# Nanobody variants against a Salmonella enterica regulatory protein

The surface covered by this nanobody lies on a regulatory protein from Salmonella enterica. It combines a short strand near the target's N-terminus with a largely hydrophobic patch on the neighbouring helices. All structures and binding effects described here are computed, and none has been measured.

Target sequence: MNLLQMDMNLLKVLYVLLETGSTGKTAQKLALSPSAVSHALMRLRDALHDPLFRREGNRQIPTPYAQALRDKLTPVFVSLNGGAVWR

Starting nanobody (VHH): DVQLVESGGGLVQPGGSLRLSCAASESTLSNHVMAWYRQGPGEQRELVAVIVDERLTAYADSVKGRFTISRDNAKNMVYLLMSNLRPEDTAVYYCNRGNLEPWGQGTQVTVSS

In silico complex, binder last:
Amino acid sequence: MNLLQMDMNLLKVLYVLLETGSTGKTAQKLALSPSAVSHALMRLRDALHDPLFRREGNRQIPTPYAQALRDKLTPVFVSLNGGAVWR
Amino acid sequence: DVQLVESGGGLVQPGGSLRLSCAASESTLSNHVMAWYRQGPGEQRELVAVIVDERLTAYADSVKGRFTISRDNAKNMVYLLMSNLRPEDTAVYYCNRGNLEPWGQGTQVTVSS
């Protein structure tokens, strides 16, 4: 089975959305429009064949698959902030 | 506790190819995210490629289409196949389980005519 080859920036959007639980906060942190974040989420869902999040009120609640990705991705992306806080 | 040893670097002409290897000394790599980073002269270390699980990889824009990360769980190895190399790919390359200390010594890749 071929590995999915993704743009690192798209994976970064996923990571930040997992951390914030909010498309608005994700857009703000990444200096993207809210529509750009929504489009990135659509591409991620298609590529990974998983909803990744369910909307519950004003929050984005990760699926079990997305939560597992969060745990794996945290070490990868922490230092890419160059000392900036991404919490 | 886990030591990662990078190898396979060298001097290569532009357009050439190299395969870098990352070996774990005492542990299995199969359940971990693995990544390649590089640091050029006077530059910050940058993330080049990541393999997250058995089906997901991601690449920096500067290397996408030219570099391929892979793993061999039976051998406890991670690889970076680099094709169509350019002078700007010159760097020390490091593998890591994410961005965690300690870093290995890395393997030098020099692309020059």

Numbering is sequential along each chain and follows no antibody scheme. The binder's CDR2 runs alongside the target strand, L4 to D7, pairing with it backbone to backbone. CDR1, CDR2 and CDR3 all reach the target helix carrying K72, P75 and V76. Every swap is in the binder, and each variant is built on and compared with the incumbent, the best design so far.

## 1. V33F/T57Y

Binder V33, in CDR1, rests against target K72 and V76. T57, in CDR2, touches target L3 and hydrogen-bonds to the backbone of L4 and M6. Against the target, V33F/T57Y is predicted to make for a far worse binder. No reliable binding mode emerges. Both swaps replace a compact, β-branched side chain with a ring, and either could crowd the interface.

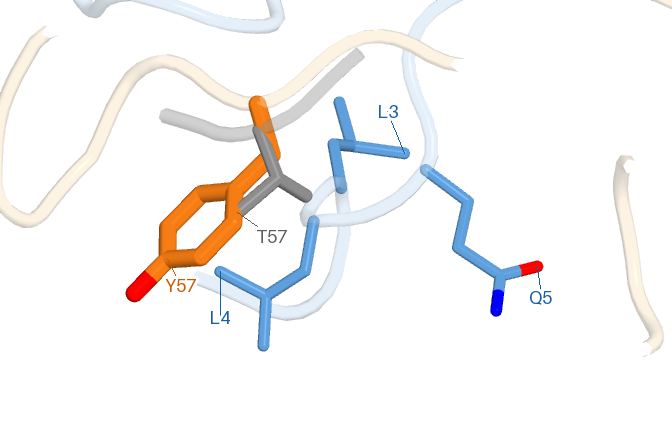
T57Y beside target L3, L4 and Q5, with the old side chain gray, the new one orange and target residues blue, as in all the close-ups. Throughout, dashed lines are the polar contacts of just the one model drawn; a bond that most other predictions lack is treated as absent in the text.

## 2. V33Y/R55S

V33 lies on target K72 and V76, while CDR2's R55 pairs with the backbone of target L4 and hydrogen-bonds to Y65. The V33Y/R55S variant is expected to lose much of its affinity. Its placement on the target is uncertain. A ring at 33 is again suspect, though serine's shorter reach toward Y65 may also matter.

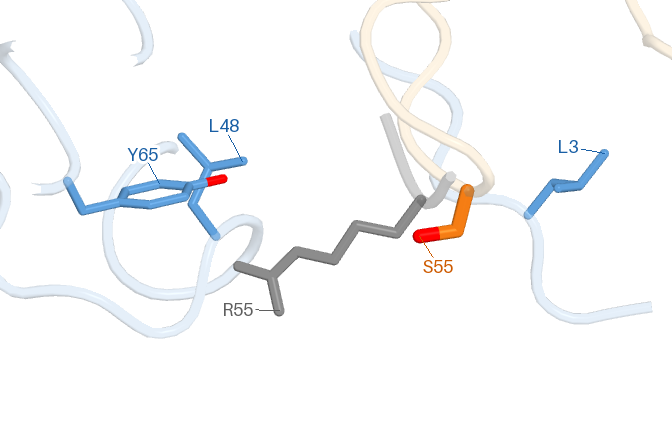
R55S with target L3, L48 and Y65.

## 3. V33P/Y59F

V33 contacts target K72 and V76. Y59, in CDR2, leans on target Q5 and makes backbone hydrogen bonds to M6 and M8. In the prediction, V33P/Y59F looks like a better binder, and it becomes the incumbent. P33 and F59 keep the same partners, so the contacts do not explain the gain. Proline may steady CDR1 while staying compact, and phenylalanine keeps the ring while shedding a hydroxyl.

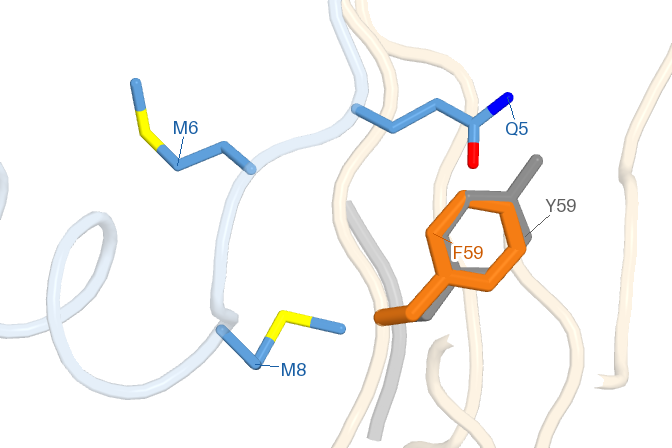
Y59F with target Q5, M6 and M8.

## 4. E54D/A58Y

In CDR2, E54 only grazes target M1 and L3, whereas A58 nestles among M6, M8 and L11. E54D/A58Y makes for a much worse binder in the model. The complex has no dependable pose. Shortening a peripheral acid is a mild change, so the likelier cause is tyrosine overfilling the space occupied by alanine's methyl group.

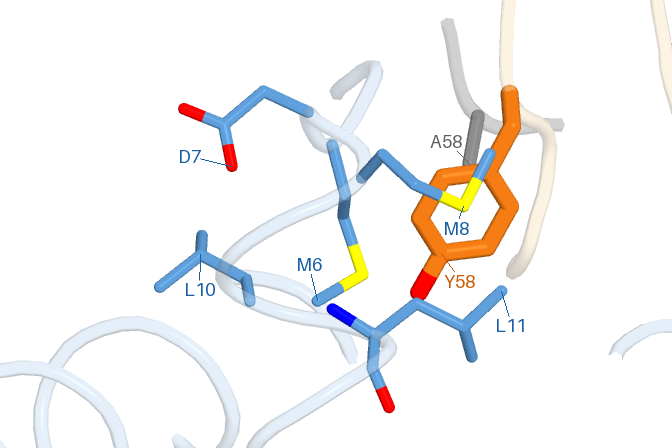
A58Y with target M6, D7, M8, L10 and L11.

## 5. V50I/L56V

Both positions are in CDR2: V50 touches target M8 and V76, and L56 sits among L4, M6 and L48. The V50I/L56V variant is predicted to lose a great deal of affinity. I50 keeps valine's partners, but V56 retains only L48. Leucine's extra length probably lets it bridge the target's strand and helix, although crowding by I50 cannot be excluded.

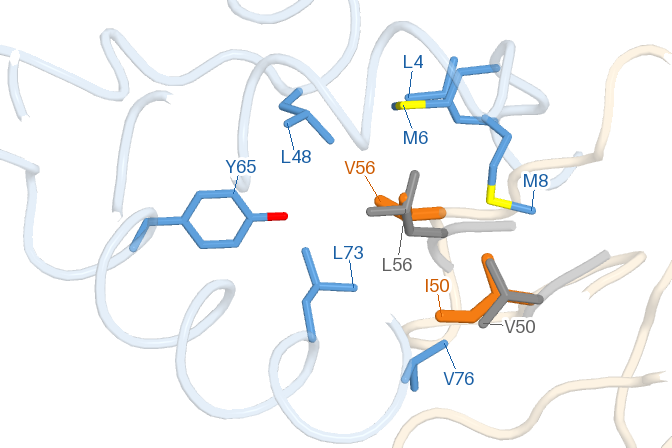
L56V and V50I with target L4, M6, M8, L48, Y65, L73 and V76.

## 6. P33R/D53T

P33 lies against target K72 and V76, and CDR2's D53 forms a salt bridge with the same lysine. As modelled, P33R/D53T looks like a far worse binder than the incumbent. No convincing complex forms. The swaps remove the negative charge paired with K72 and put a long, positive side chain nearby, both plausibly unfavorable.

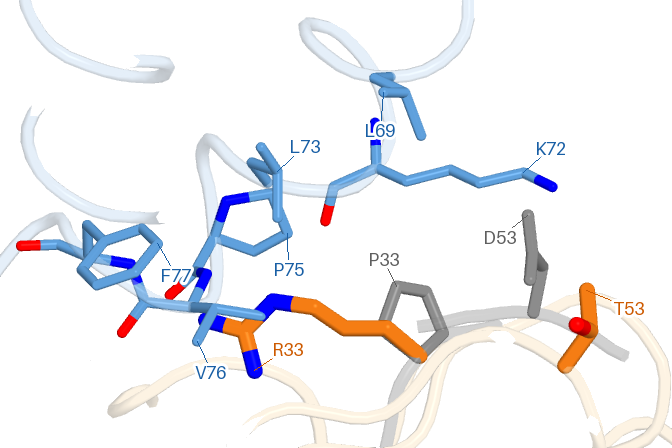
P33R and D53T, laid onto the earlier design's pose, with target L69, K72, L73, P75, V76 and F77.

## 7. L56F/G98D

L56 fits against target L4, M6 and L48, while G98, in CDR3, brushes P75 and V76. Against the target, L56F/G98D is expected to make for a much poorer binder. The prediction cannot place it with confidence. A rigid ring may not suit leucine's niche, and aspartate brings a charge close to a nonpolar surface.

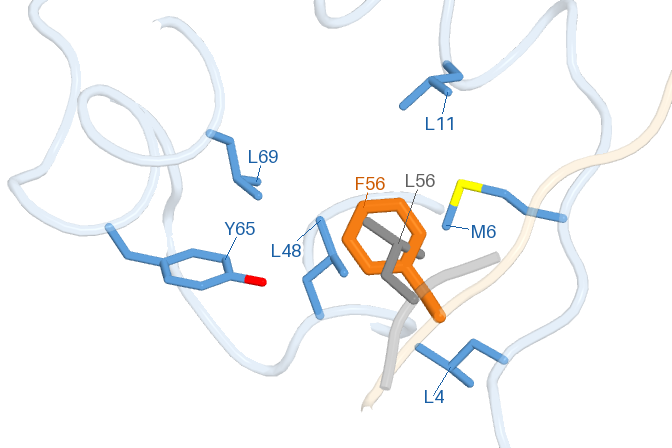
L56F with target L4, M6, L11, L48, Y65 and L69.

## 8. D53N/F59Y

D53 pairs with the charge of target K72. F59 touches Q5 and bonds to the backbone of M6 and M8. The D53N/F59Y variant is computed to lose affinity heavily, and its pose is unresolved. The starting design docks with tyrosine at 59, so suspicion falls mainly on asparagine, which has roughly aspartate's shape but cannot form a salt bridge.

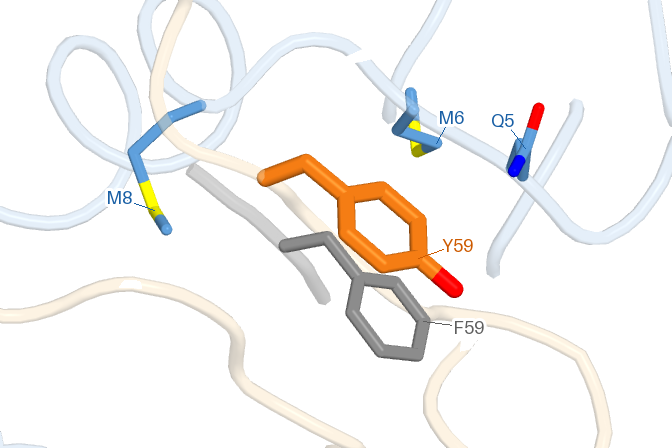
F59Y with target Q5, M6 and M8.

## 9. F59N/N99L

F59 rests on target Q5. In the incumbent, CDR3's N99 only skims P75, V78, S79 and L80. In the model, F59N/N99L looks like neither a better nor a worse binder, so the incumbent stays.

N59 keeps the backbone bonds to M6 and M8 but lets go of Q5. L99 settles against P75 and V78, with a backbone hydrogen bond to S79. Binder framework residues Y37 and L47 pick up target L80, while R55 loses its bond to Y65. The gains and losses may simply cancel.

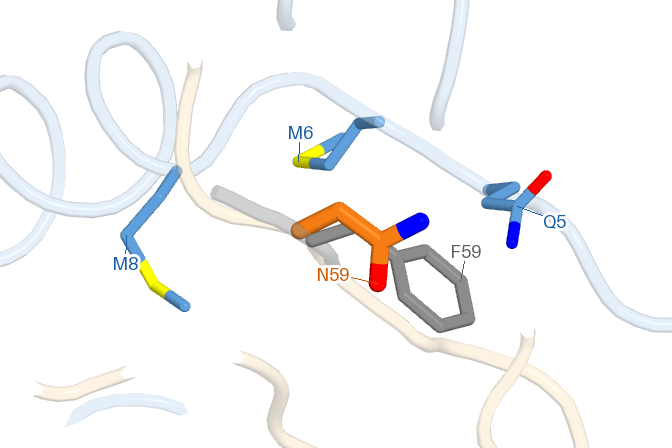
F59N with target Q5, M6 and M8.

## 10. P33Q/A58W

P33 meets target K72 and V76, and A58 is tucked against M6, M8 and L11. P33Q/A58W is predicted to make for a far worse binder. No trustworthy pose is found. Tryptophan probably cannot fit at 58 without prising the paired strands apart, and glutamine adds length and polarity beside V76.

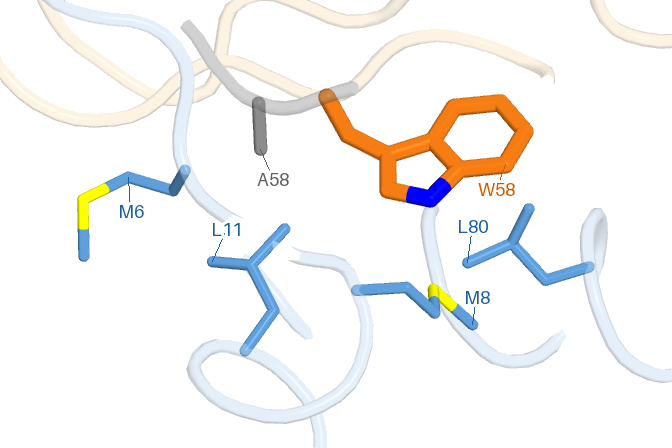
A58W with target M6, M8, L11 and L80.

## 11. P33Y/L56Y

P33 sits on the target helix at K72 and V76, and L56 contacts L4, M6 and L48. The P33Y/L56Y variant is expected to lose affinity sharply. It has no well-defined docking position. Rings at each site have already accompanied large losses, suggesting limited room, but the two effects cannot be separated.

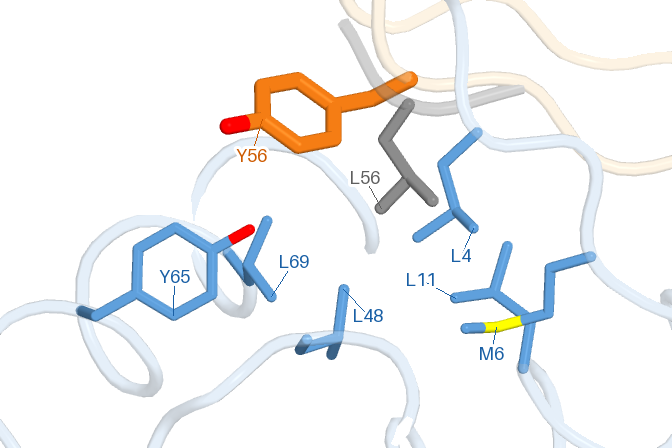
L56Y, laid onto the earlier design's pose, with target L4, M6, L11, L48, Y65 and L69.

## 12. A58G/N99S

A58 touches target M6, M8 and L11, while N99 lightly meets P75 and V78 to L80. By prediction, A58G/N99S looks like a worse binder than the incumbent.

G58 hardly reaches alanine's partners, and S99 only brushes S79 and L80. New contacts appear toward the target's ends, where binder R45 and L47 make backbone bonds to V85 and R55 touches M1. These apparently fail to compensate, perhaps because glycine leaves a hydrophobic gap and loosens the strand.

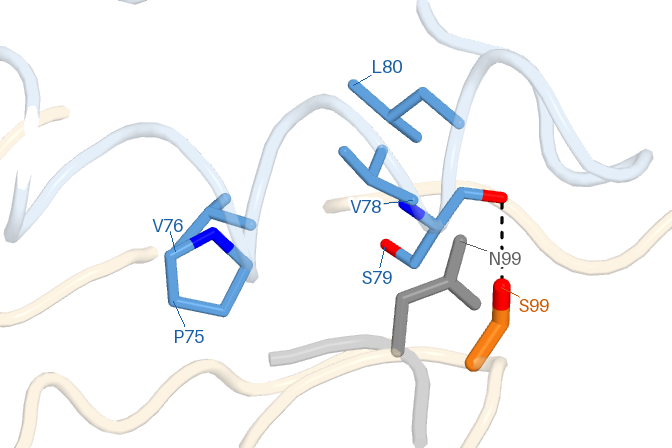
N99S with target P75, V76, V78, S79 and L80.

## 13. E54T/F59Y

E54 is in faint contact with target M1 and L3, and F59 lies against Q5. Against the target, E54T/F59Y makes for a worse binder in the calculation. T54 still grazes L3, and Y59 keeps the Q5 contact and the backbone bonds. So small a change in contacts leaves the loss unexplained, though it fits a preference for phenylalanine over tyrosine.

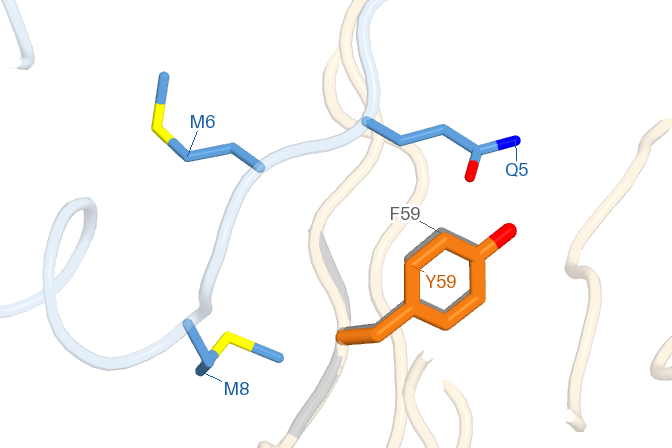
F59Y with target Q5, M6 and M8.

## 14. F59H/N99P

F59 touches target Q5 while pairing with M6 and M8, and N99 hovers near P75 and V78 to L80. The F59H/N99P variant is predicted to gain affinity, and it takes over as the incumbent.

H59 keeps the backbone bonds but loses Q5. P99 now rests on target V76, and binder H32 comes into contact with P75. Proline may fix CDR3 in a useful shape while offering a nonpolar ring to the helix, although neither swap is tested alone.

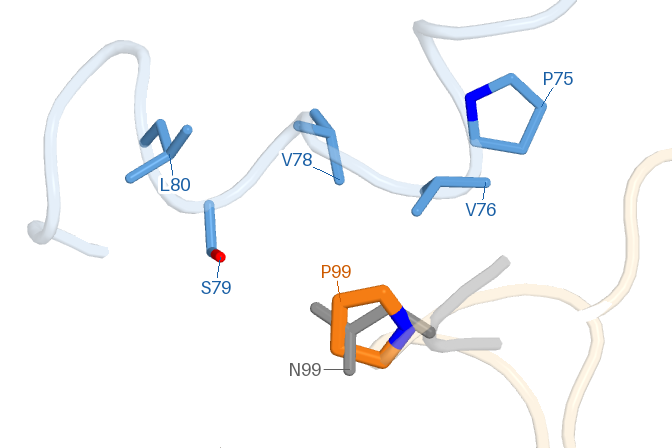
N99P with target P75, V76, V78, S79 and L80.

## 15. L56F/G98P

L56 occupies its niche by target L4, M6 and L48, and G98 just reaches P75 and V76. As computed, L56F/G98P looks like a far worse binder than the incumbent. The model settles on no clear pose. Phenylalanine may again be too bulky, or proline may forbid a backbone shape that glycine allows.

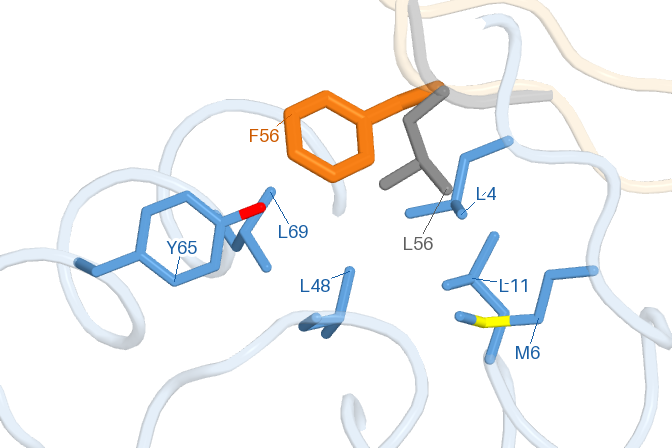
L56F, laid onto the earlier design's pose, with target L4, M6, L11, L48, Y65 and L69.

## 16. H32Y/H59F

H32, in CDR1, touches target P75, and H59 holds M6 and M8 through its backbone. H32Y/H59F is predicted to make for a better binder and becomes the incumbent, keeping P33 and P99. F59 recovers the contact with Q5, while Y32 has no consistent partner on the target. The restored contact is the visible candidate for the gain, but tyrosine could help indirectly by shaping CDR1.

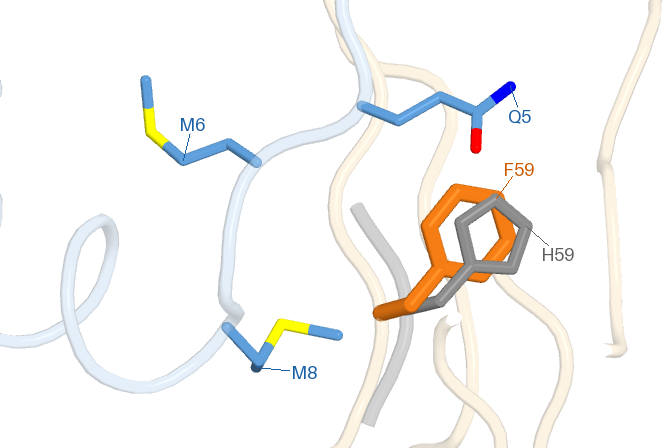
H59F with target Q5, M6 and M8.

## 17. F59Y/P99N

F59 lies on target Q5 and P99 on V76, and both swaps restore starting residues. The F59Y/P99N variant is expected to lose much of the incumbent's affinity.

Y59 keeps the same partners, but N99 contacts S79 in place of V76. Binder L47 loses target F77 and L100 loses V78, while Q44 gains V85. Weaker hydrophobic contact along the helix suggests that proline helps position CDR3, though the hydroxyl at 59 may share the blame.

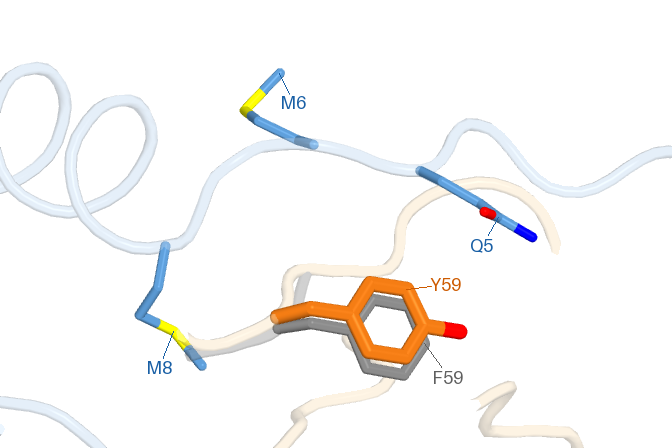
F59Y with target Q5, M6 and M8.

## 18. R55L/A58V

R55 pairs with the backbone of target L4, and A58 fits among M6, M8 and L11. In the prediction, R55L/A58V looks like a much worse binder. Both new residues keep those contacts, yet binder V50 loses target M8 and P99 loses V76. Even valine may be large enough to wedge the surfaces apart, although losing arginine could contribute.

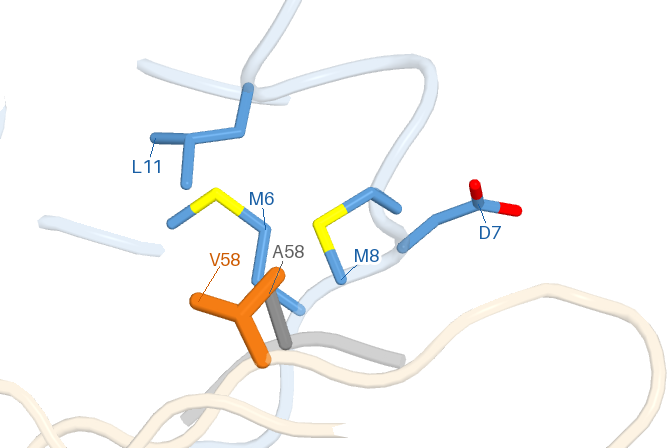
A58V with target M6, D7, M8 and L11.

## 19. A58Y/P99T

A58 faces target M6, M8 and L11, and P99 sits against V76. Against the target, A58Y/P99T is computed to make for a far worse binder. No credible binding mode remains. Tyrosine probably overfills the site at 58, and threonine gives up proline's restraint on CDR3.

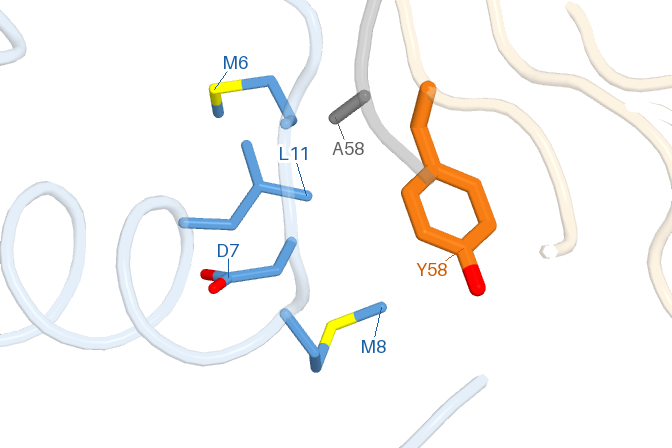
A58Y with target M6, D7, M8 and L11.

## The final design

The best design overall is variant 16, which differs from the start by H32Y/V33P/Y59F/N99P. It is predicted to bind far better than the starting nanobody, with a confidently modelled interface.

Final sequence: DVQLVESGGGLVQPGGSLRLSCAASESTLSNYPMAWYRQGPGEQRELVAVIVDERLTAFADSVKGRFTISRDNAKNMVYLLMSNLRPEDTAVYYCNRGPLEPWGQGTQVTVSS

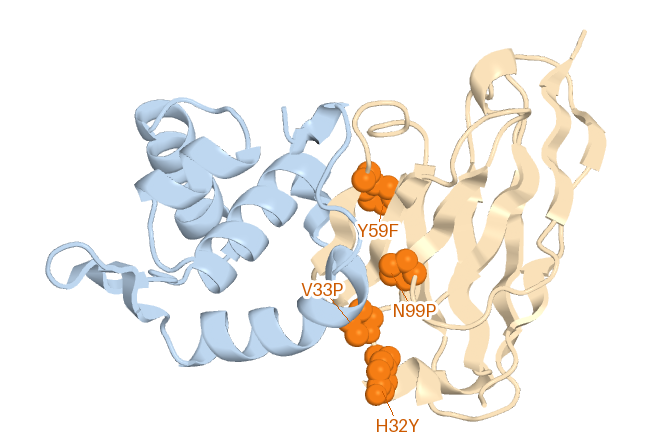
The whole final complex, with the target pale blue, the binder pale orange and the side chains that differ from the start as orange spheres.

## What the target wants from a binder

The predictions favor a CDR2 strand, binder positions 55 to 59, paired with the backbone of target L4, M6 and M8. Along it they favor leucine at 56 to span target L4, M6 and L48, and alanine at 58 against M6, M8 and L11. Position 59 keeps its backbone bonds with several side chains, but the best design uses phenylalanine against Q5.

On the helical patch, they favor compact nonpolar residues: binder P33 by target K72, P99 on V76, V50 on M8 and V76, and V52 on K72 and L73. Binder L47 and L100 extend this cover to F77 and V78, and D53 supplies the negative charge for K72.

The changes to avoid are long or aromatic side chains at 33, a shorter or aromatic one at 56, anything larger or smaller than alanine at 58, and loss of the charge at 53. Replacing G98 or returning to tyrosine at 59 also accompanies predicted losses. Because every variant carries two swaps, these preferences are inferences, strongest where the same pattern recurs with different partners.